# Fitting a nanobody to ribosomal protein eL18

The surface this nanobody covers combines helices, a strand and neighboring loops, with hydrophobic side chains scattered among lysines and arginines. It belongs to large ribosomal subunit protein eL18 of Nanoarchaeum equitans.

Target sequence: MVKPTGPTDVNVRKLIRQLEKTKRPIFKYIAELLSKPKRRKKHFVVNLWKIEKHSNDGDTIIVPGKVLGSGELTKDVKVVALSFSQTALEKLKDKAIYLENFVEQAKDKKLPNTKILI

Starting nanobody: QVQLVETGGGLVQPGGSLRLSCTASGFDFDIYLMNWVRQAPGKGLEWLSGIMGDGGFTYYADSVKGRFTISRDNAKNTLYLQMNSLQPDDTAVYFCAKASLFEGDEPWLGGPDIWGQGTQVTVSS

Modelled complex:
Amino acid sequence: MVKPTGPTDVNVRKLIRQLEKTKRPIFKYIAELLSKPKRRKKHFVVNLWKIEKHSNDGDTIIVPGKVLGSGELTKDVKVVALSFSQTALEKLKDKAIYLENFVEQAKDKKLPNTKILI
Amino acid sequence: QVQLVETGGGLVQPGGSLRLSCTASGFDFDIYLMNWVRQAPGKGLEWLSGIMGDGGFTYYADSVKGRFTISRDNAKNTLYLQMNSLQPDDTAVYFCAKASLFEGDEPWLGGPDIWGQGTQVTVSS
């Protein structure tokens, strides 16, 4: 069961710090995007149809915000996000990865075919 | 509609300088990592430099580090590339790109989502 860990100022600030500590350019950019003011958050809400449109099999797609469940995702991809709607989780199943978990597991690994989608 | 328009190319002698501009419209420019790439005659695309949305971090390919400087003016929706110490090998069409593409920590391994039309830079005696 997904813990109700949707973004809070404290949890998001911890994640931003974690991303910056990796010293990796891709994670620094994600940290910058997460740092944007709330009025810019509309840019970081992405539905499955957009992921389908802009991904290829084998991609890792990072959304620095929330993934919603409208549309279908038939591509063989990993979807990394800050949060997911319940519908998105049901459709994605094991393809869905929380950004905090992804960063911890991937900080010392190559990231082939990894895209940031906003 | 997203548009990127490069200007500032031209003919310059070896050792000379040029400043390229890229004017963006149709999107919130200050969110996106922006890049410069080039394509020399008969060659593939070469990623040159990238800059984060608020200008906090810049990245350079080894081939241009120390000679080229990327910058942005978010109030004007404009991306810049200052090119110094130009050599004939710098002759190419230069493009700006709206994309954040890293394969791990390696420089640019994929194509940009949106490209401009490019501006020609020719370095010749």
């Amino acid at each position: 069961m997904v813990k109700p860990t949707g973004p809070t100022d404290v949890n998001v600030r911890k994640l931003i710090r974690q991303l910056e500590k990796t010293k990796r350019p891709i994670f620094k950019y994600i940290a910058e995007l997460l740092s944007k003011p709330k009025r810019r958050k509309k840019h970081f809400v992405v539905n499955l149809w957009k992921i389908e449109k802009h991904s290829n099999d084998g991609d890792t797609i990072i959304v620095p915000g929330k993934v919603l469940g409208s549309g279908e995702l038939t591509k063989d991809v990993k979807v990394v996000a800050l949060s997911f709607s319940q519908t998105a989780l049901e459709k994605l199943k094991d393809k869905a990865i929380y950004l905090e978990n992804f960063v911890e597991q991937a900080k010392d690994k190559k990231l082939p075919n990894t895209k940031i989608l906003i | 509609q997203v548009q990127l328009v490069e200007t500032g190319g031209g003919l310059v002698q070896p050792g000379g300088s040029l400043r390229l501009s890229c004017t963006a419209s149709g999107f919130d420019f200050d969110i996106y990592l922006m890049n410069w790439v080039r394509q020399a005659p008969g060659k593939g695309l070469e990623w040159l430099s990238g800059i984060m949305g608020d200008g906090g971090f810049t990245y350079y390919a080894d081939s241009v580090k120390g000679r080229f400087t990327i910058s942005r003016d978010n109030a004007k929706n404009t991306l810049y590339l200052q090119m110094n110490s130009l050599q004939p090998d710098d002759t190419a069409v230069y493009f700006c790109a709206k994309a954040s593409l890293f394969e791990g920590d390696e420089p640019w391994l994929g194509g940009p989502d949106i490209w401009g039309q490019g501006t020609q830079v020719t370095v010749s005696s």

All structures and outcomes here come from computation, and none from measurement. Numbering runs sequentially along each chain, not by an antibody scheme. Each round makes one substitution in a binding loop (CDR1, CDR2 or CDR3) of the incumbent, the best design so far.

## 1. D54S

What happens when D54S replaces a CDR2 aspartate with a small, neutral serine?

Result: A slight predicted gain, and D54S is carried forward. The aspartate forms a salt bridge with target K36 but sits close to the like charge of target E32. Serine gives up the bridge, keeps the backbone hydrogen bond to E32 and adds one from its side chain. Relieving the repulsion plausibly outweighs losing the bridge.

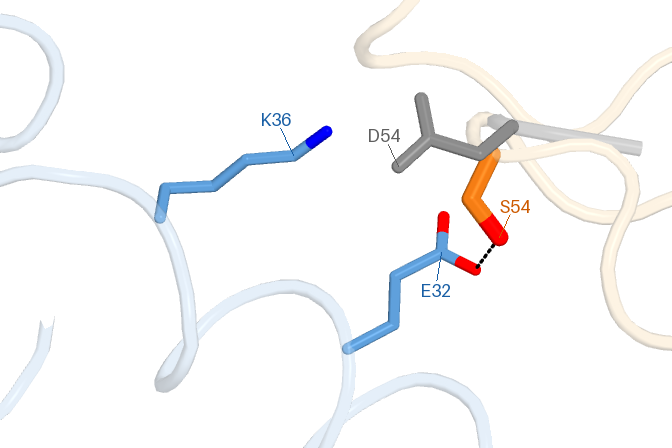
D54S beside target E32 and K36, with the old side chain gray, the new one orange and target residues blue. Throughout, dashed lines are the polar contacts of just the one model drawn; the text counts only contacts that most of the models share.

## 2. I31D

How does CDR1 respond to I31D, a charge in place of a hydrophobic side chain?

Result: The prediction is essentially unchanged, and the incumbent stays. Isoleucine rests against target R40, H43 and F44, whereas aspartate forms a salt bridge with target K36. Binder D30 also loses its bridge to R40, so the changes may simply cancel.

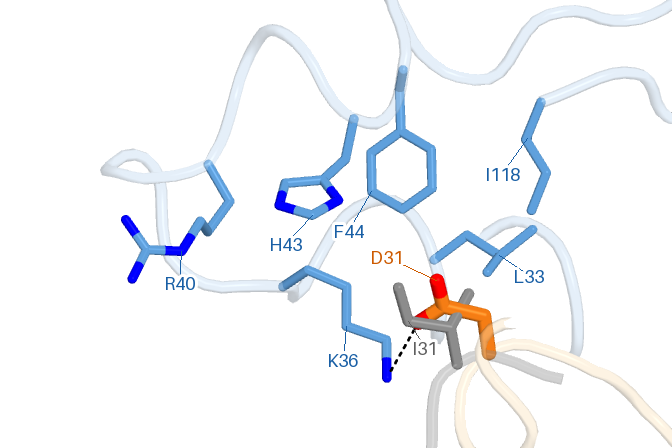
I31D among target K36, R40, H43 and F44.

## 3. G56D

Does it matter if G56D gives a CDR2 glycine an acidic side chain?

Result: It brings a predicted gain, and G56D joins D54S in the incumbent. Neither residue touches the target consistently, so contacts do not explain this. Longer-range attraction to a basic surface is one possibility.

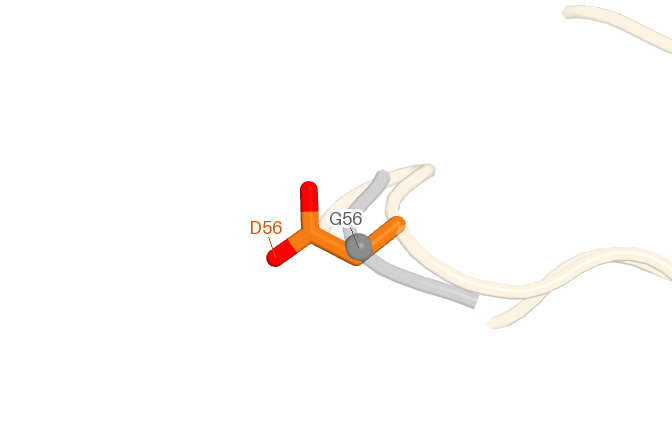
G56D, with no target residue near enough to be drawn.

## 4. D105Y

What does D105Y do by exchanging a CDR3 charge for an aromatic ring?

Result: A predicted loss follows, so D105 remains. Aspartate lies against target R24 and P25 and forms a salt bridge with R24. Tyrosine still touches R24 and reaches target K109 and K110, but it cannot pair with their charges. The missing salt bridge is a likely cause.

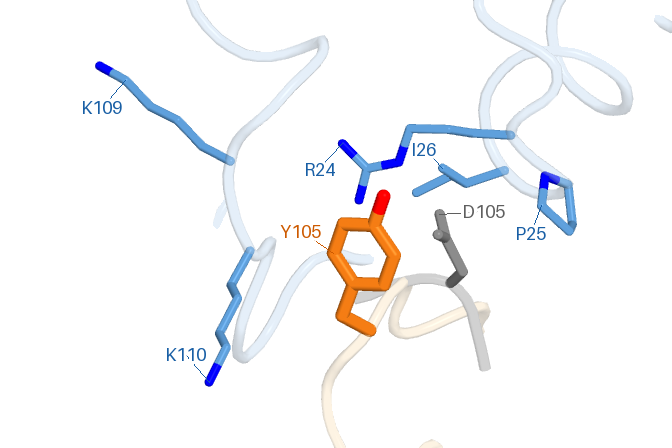
D105Y with target R24, P25, K109 and K110.

## 5. G104V

Suppose G104V puts a branched side chain on a CDR3 glycine: what follows?

Result: Probably a predicted loss, and the incumbent holds. Glycine makes a backbone-to-backbone hydrogen bond with target L111. Valine bonds to the backbone of target T114 instead and nestles among target I26, L111, K115 and I116. However, the nanobody shifts, and binder L33 lets go of target Y29. The local packing seems to come at a cost elsewhere.

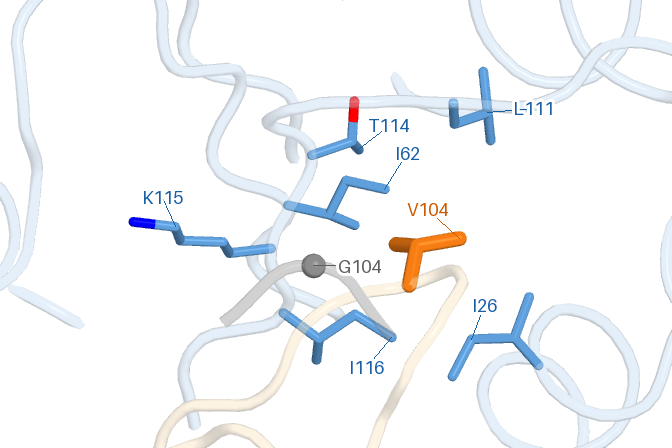
G104V near target I26, L111, T114 and I116, with the old binder laid onto the new pose.

## 6. S100T

How much difference does the extra methyl group of S100T make in CDR3?

Result: The prediction hardly moves, and serine stays. Both residues bond backbone to backbone with target I116. Threonine lacks serine's additional side-chain hydrogen bond to that backbone, which suggests that the side-chain bond is dispensable.

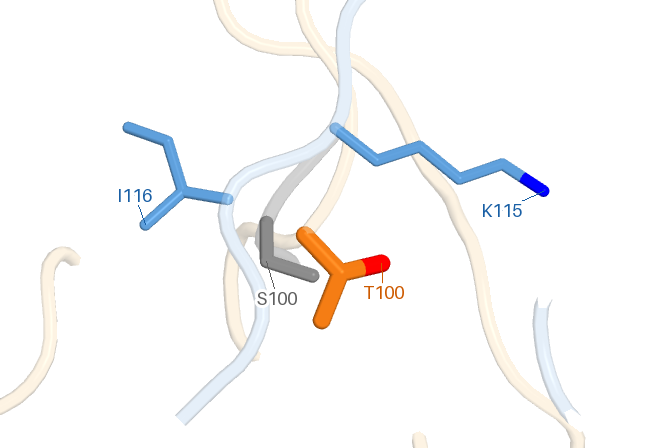
S100T beside target K115 and I116.

## 7. E103D

What if E103D keeps a CDR3 charge but shortens its reach?

Result: The substitution gives a predicted loss and is dropped. Glutamate touches target P112 and hydrogen-bonds to the backbone of target N113, while aspartate turns to target L111. Binder S100 also loses its hydrogen bonds to target I116. Length appears to matter, perhaps by keeping the loop aligned with the target strand.

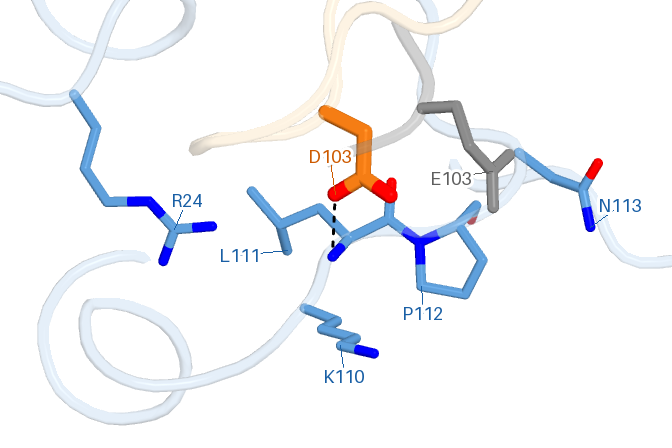
E103D with target L111, P112 and N113.

## 8. S100Q

How does CDR3 fare with the longer polar side chain of S100Q?

Result: Serine is retained, as glutamine brings a predicted loss. The new residue reaches target L117 and I118 and bonds to the latter's backbone, abandoning the bonds to target I116. Binder F102 loses its backbone pairing with target T114 as well. The new contacts apparently do not replace the pairing along the strand.

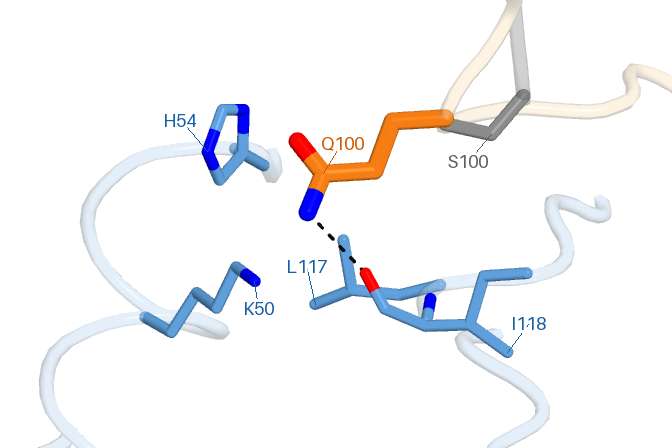
S100Q near target H54, L117 and I118, with the old binder laid onto the new pose.

## 9. M52L

What comes of M52L, which swaps one hydrophobic CDR2 residue for another?

Result: A predicted gain, so the incumbent now carries M52L, D54S and G56D. Leucine lies against target K28, Y29 and E32, just as methionine does, so the contacts leave the gain unexplained. A less flexible side chain may fill the same space while giving up less freedom.

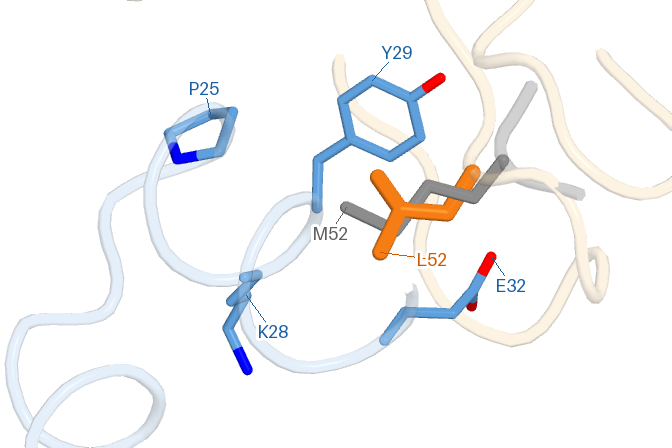
M52L against target K28, Y29 and E32.

## 10. I31D

With CDR2 altered further, what does I31D do in CDR1 now?

Result: The prediction is about level, and isoleucine stays. Aspartate exchanges packing against target H43 for salt bridges with target K36 and K41 and a backbone hydrogen bond to target Y29. Meanwhile, binder D28 leaves target R40 and H43 for K41. Again, new bridges seem only to offset what is displaced.

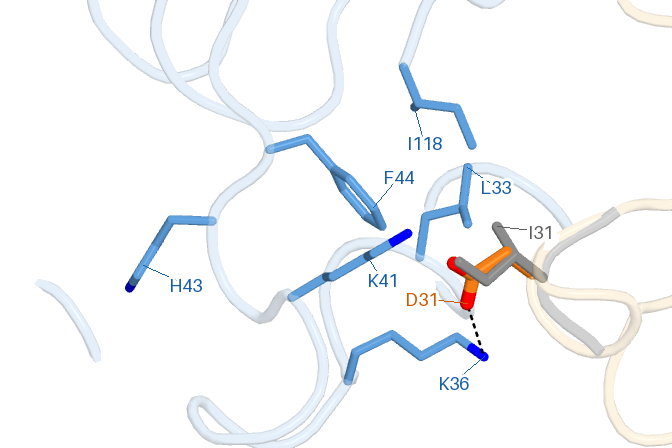
I31D among target K36, K41 and H43.

## 11. G104V

And how does G104V in CDR3 behave in this incumbent?

Result: The predicted loss is large, and glycine is kept. Valine again trades the backbone bond with target L111 for one with target T114 and settles against target I26 and I116. The nanobody moves, separating binder L33 from target Y29 and binder L52 from target K28. The repeat suggests that accommodating valine disturbs the hold on the helix.

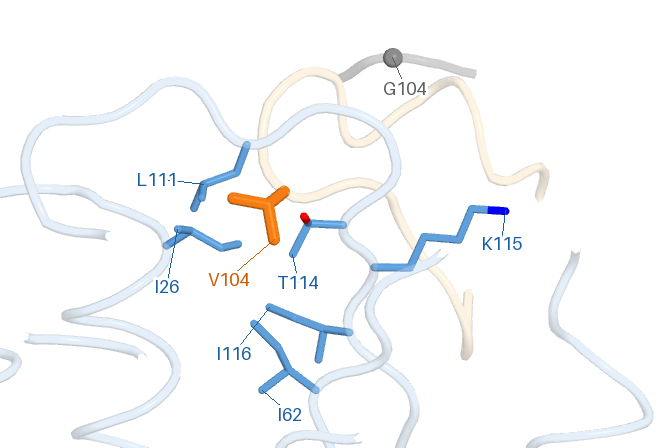
G104V with target I26, L111, T114 and I116, the old binder superimposed on the new pose.

## 12. Y59M

What happens when Y59M replaces a CDR2 ring with a flexible chain?

Result: No appreciable predicted change, so the incumbent stands. Either side chain rests on target P25, which suggests that this contact needs some nonpolar surface but not necessarily a ring.

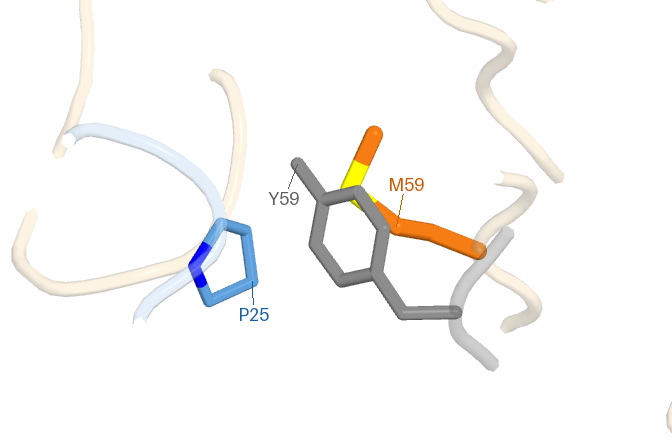
Y59M beside target P25.

## 13. Y32E

How does Y32E, turning an aromatic CDR1 residue acidic, affect the design?

Result: It causes a large predicted loss and is discarded. Tyrosine lies against target I118, whereas glutamate only grazes target Y29. Binder D28 and I31 also lose contacts with target H43, and binder L33 loses its hydrogen bond to Y29. The ring may both cover a hydrophobic spot and position the rest of CDR1.

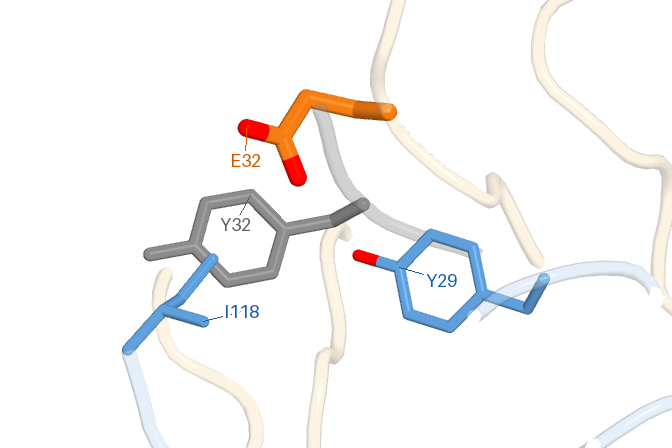
Y32E with target Y29 and I118.

## 14. S100V

What about S100V, which gives CDR3 the shape of threonine without its hydroxyl?

Result: This is a predicted loss, and serine remains. Valine touches target I118 in place of target K115 and lacks the backbone bond with target I116. Binder F102 also comes unpaired from target T114. Glutamine breaks the same bonds, while threonine keeps the I116 pairing, so a small polar residue seems to suit this backbone arrangement.

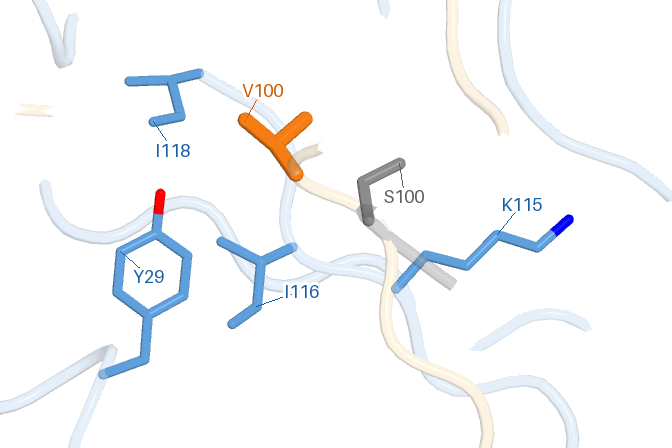
S100V near target K115, I116 and I118.

## 15. G104M

What does a long, unbranched side chain do in CDR3, as in G104M?

Result: A large predicted loss leaves the incumbent in place. Methionine touches target P25 but forfeits glycine's backbone bond with target L111, and binder S100 loses its pairing with target I116. Since valine also fares poorly, the loop may need glycine's small size or its backbone freedom.

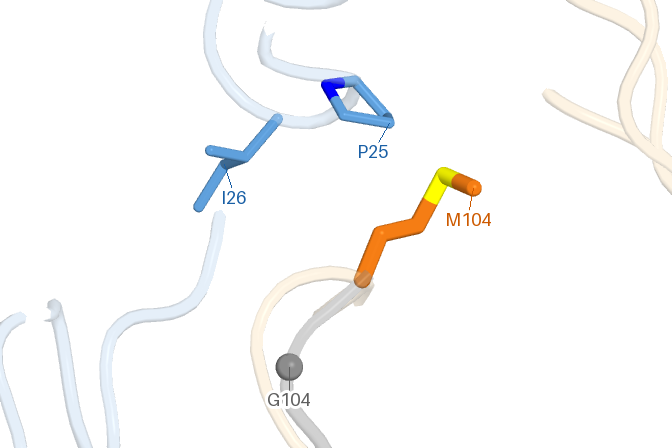
G104M beside target P25 and I26, with the old binder laid onto the new pose.

## The best design

The best design combines M52L, D54S and G56D, all in CDR2. It shows a large predicted gain over the start, and its interface is modelled with confidence.

Final sequence: QVQLVETGGGLVQPGGSLRLSCTASGFDFDIYLMNWVRQAPGKGLEWLSGILGSGDFTYYADSVKGRFTISRDNAKNTLYLQMNSLQPDDTAVYFCAKASLFEGDEPWLGGPDIWGQGTQVTVSS

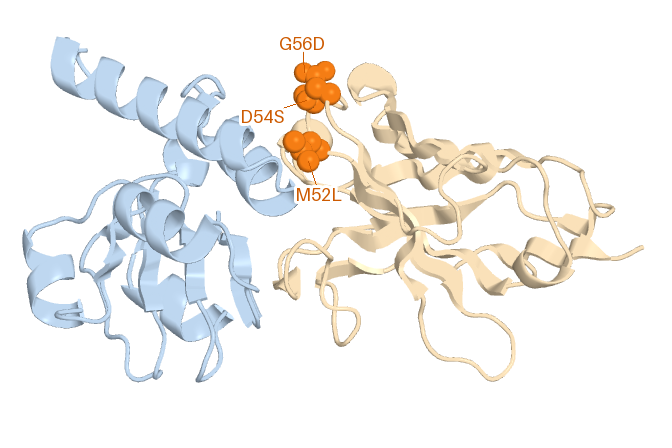
The final complex, with the target pale blue, the binder pale orange and the side chains from M52L, D54S and G56D as orange spheres.

## What this target wants from a binder

Along the target strand and the loop before it, the predictions favor backbone pairing by CDR3: binder S100 with target I116, binder F102 with target N113 and T114, and binder G104 with target L111. They prefer serine or threonine at binder position 100, glutamate over aspartate at 103, glycine at 104, and aspartate at 105 to meet target R24.

Against the helix bearing target K28, Y29 and E32, they favor leucine at binder position 52 and a small, neutral hydrogen-bonding residue at 54. Aspartate is preferred at 56 despite having no steady contact, and either tyrosine or methionine at 59 can cover target P25. In CDR1, the favored design keeps aromatic Y32 against target I118, D28 paired with target R40, and L33 on target Y29.

The predictions argue against bulk at binder position 104, a long or nonpolar residue at 100, removing the charge at 105 and introducing an acid at 32. On this surface, they give little reward for a new salt bridge or extra packing that displaces contacts already in place.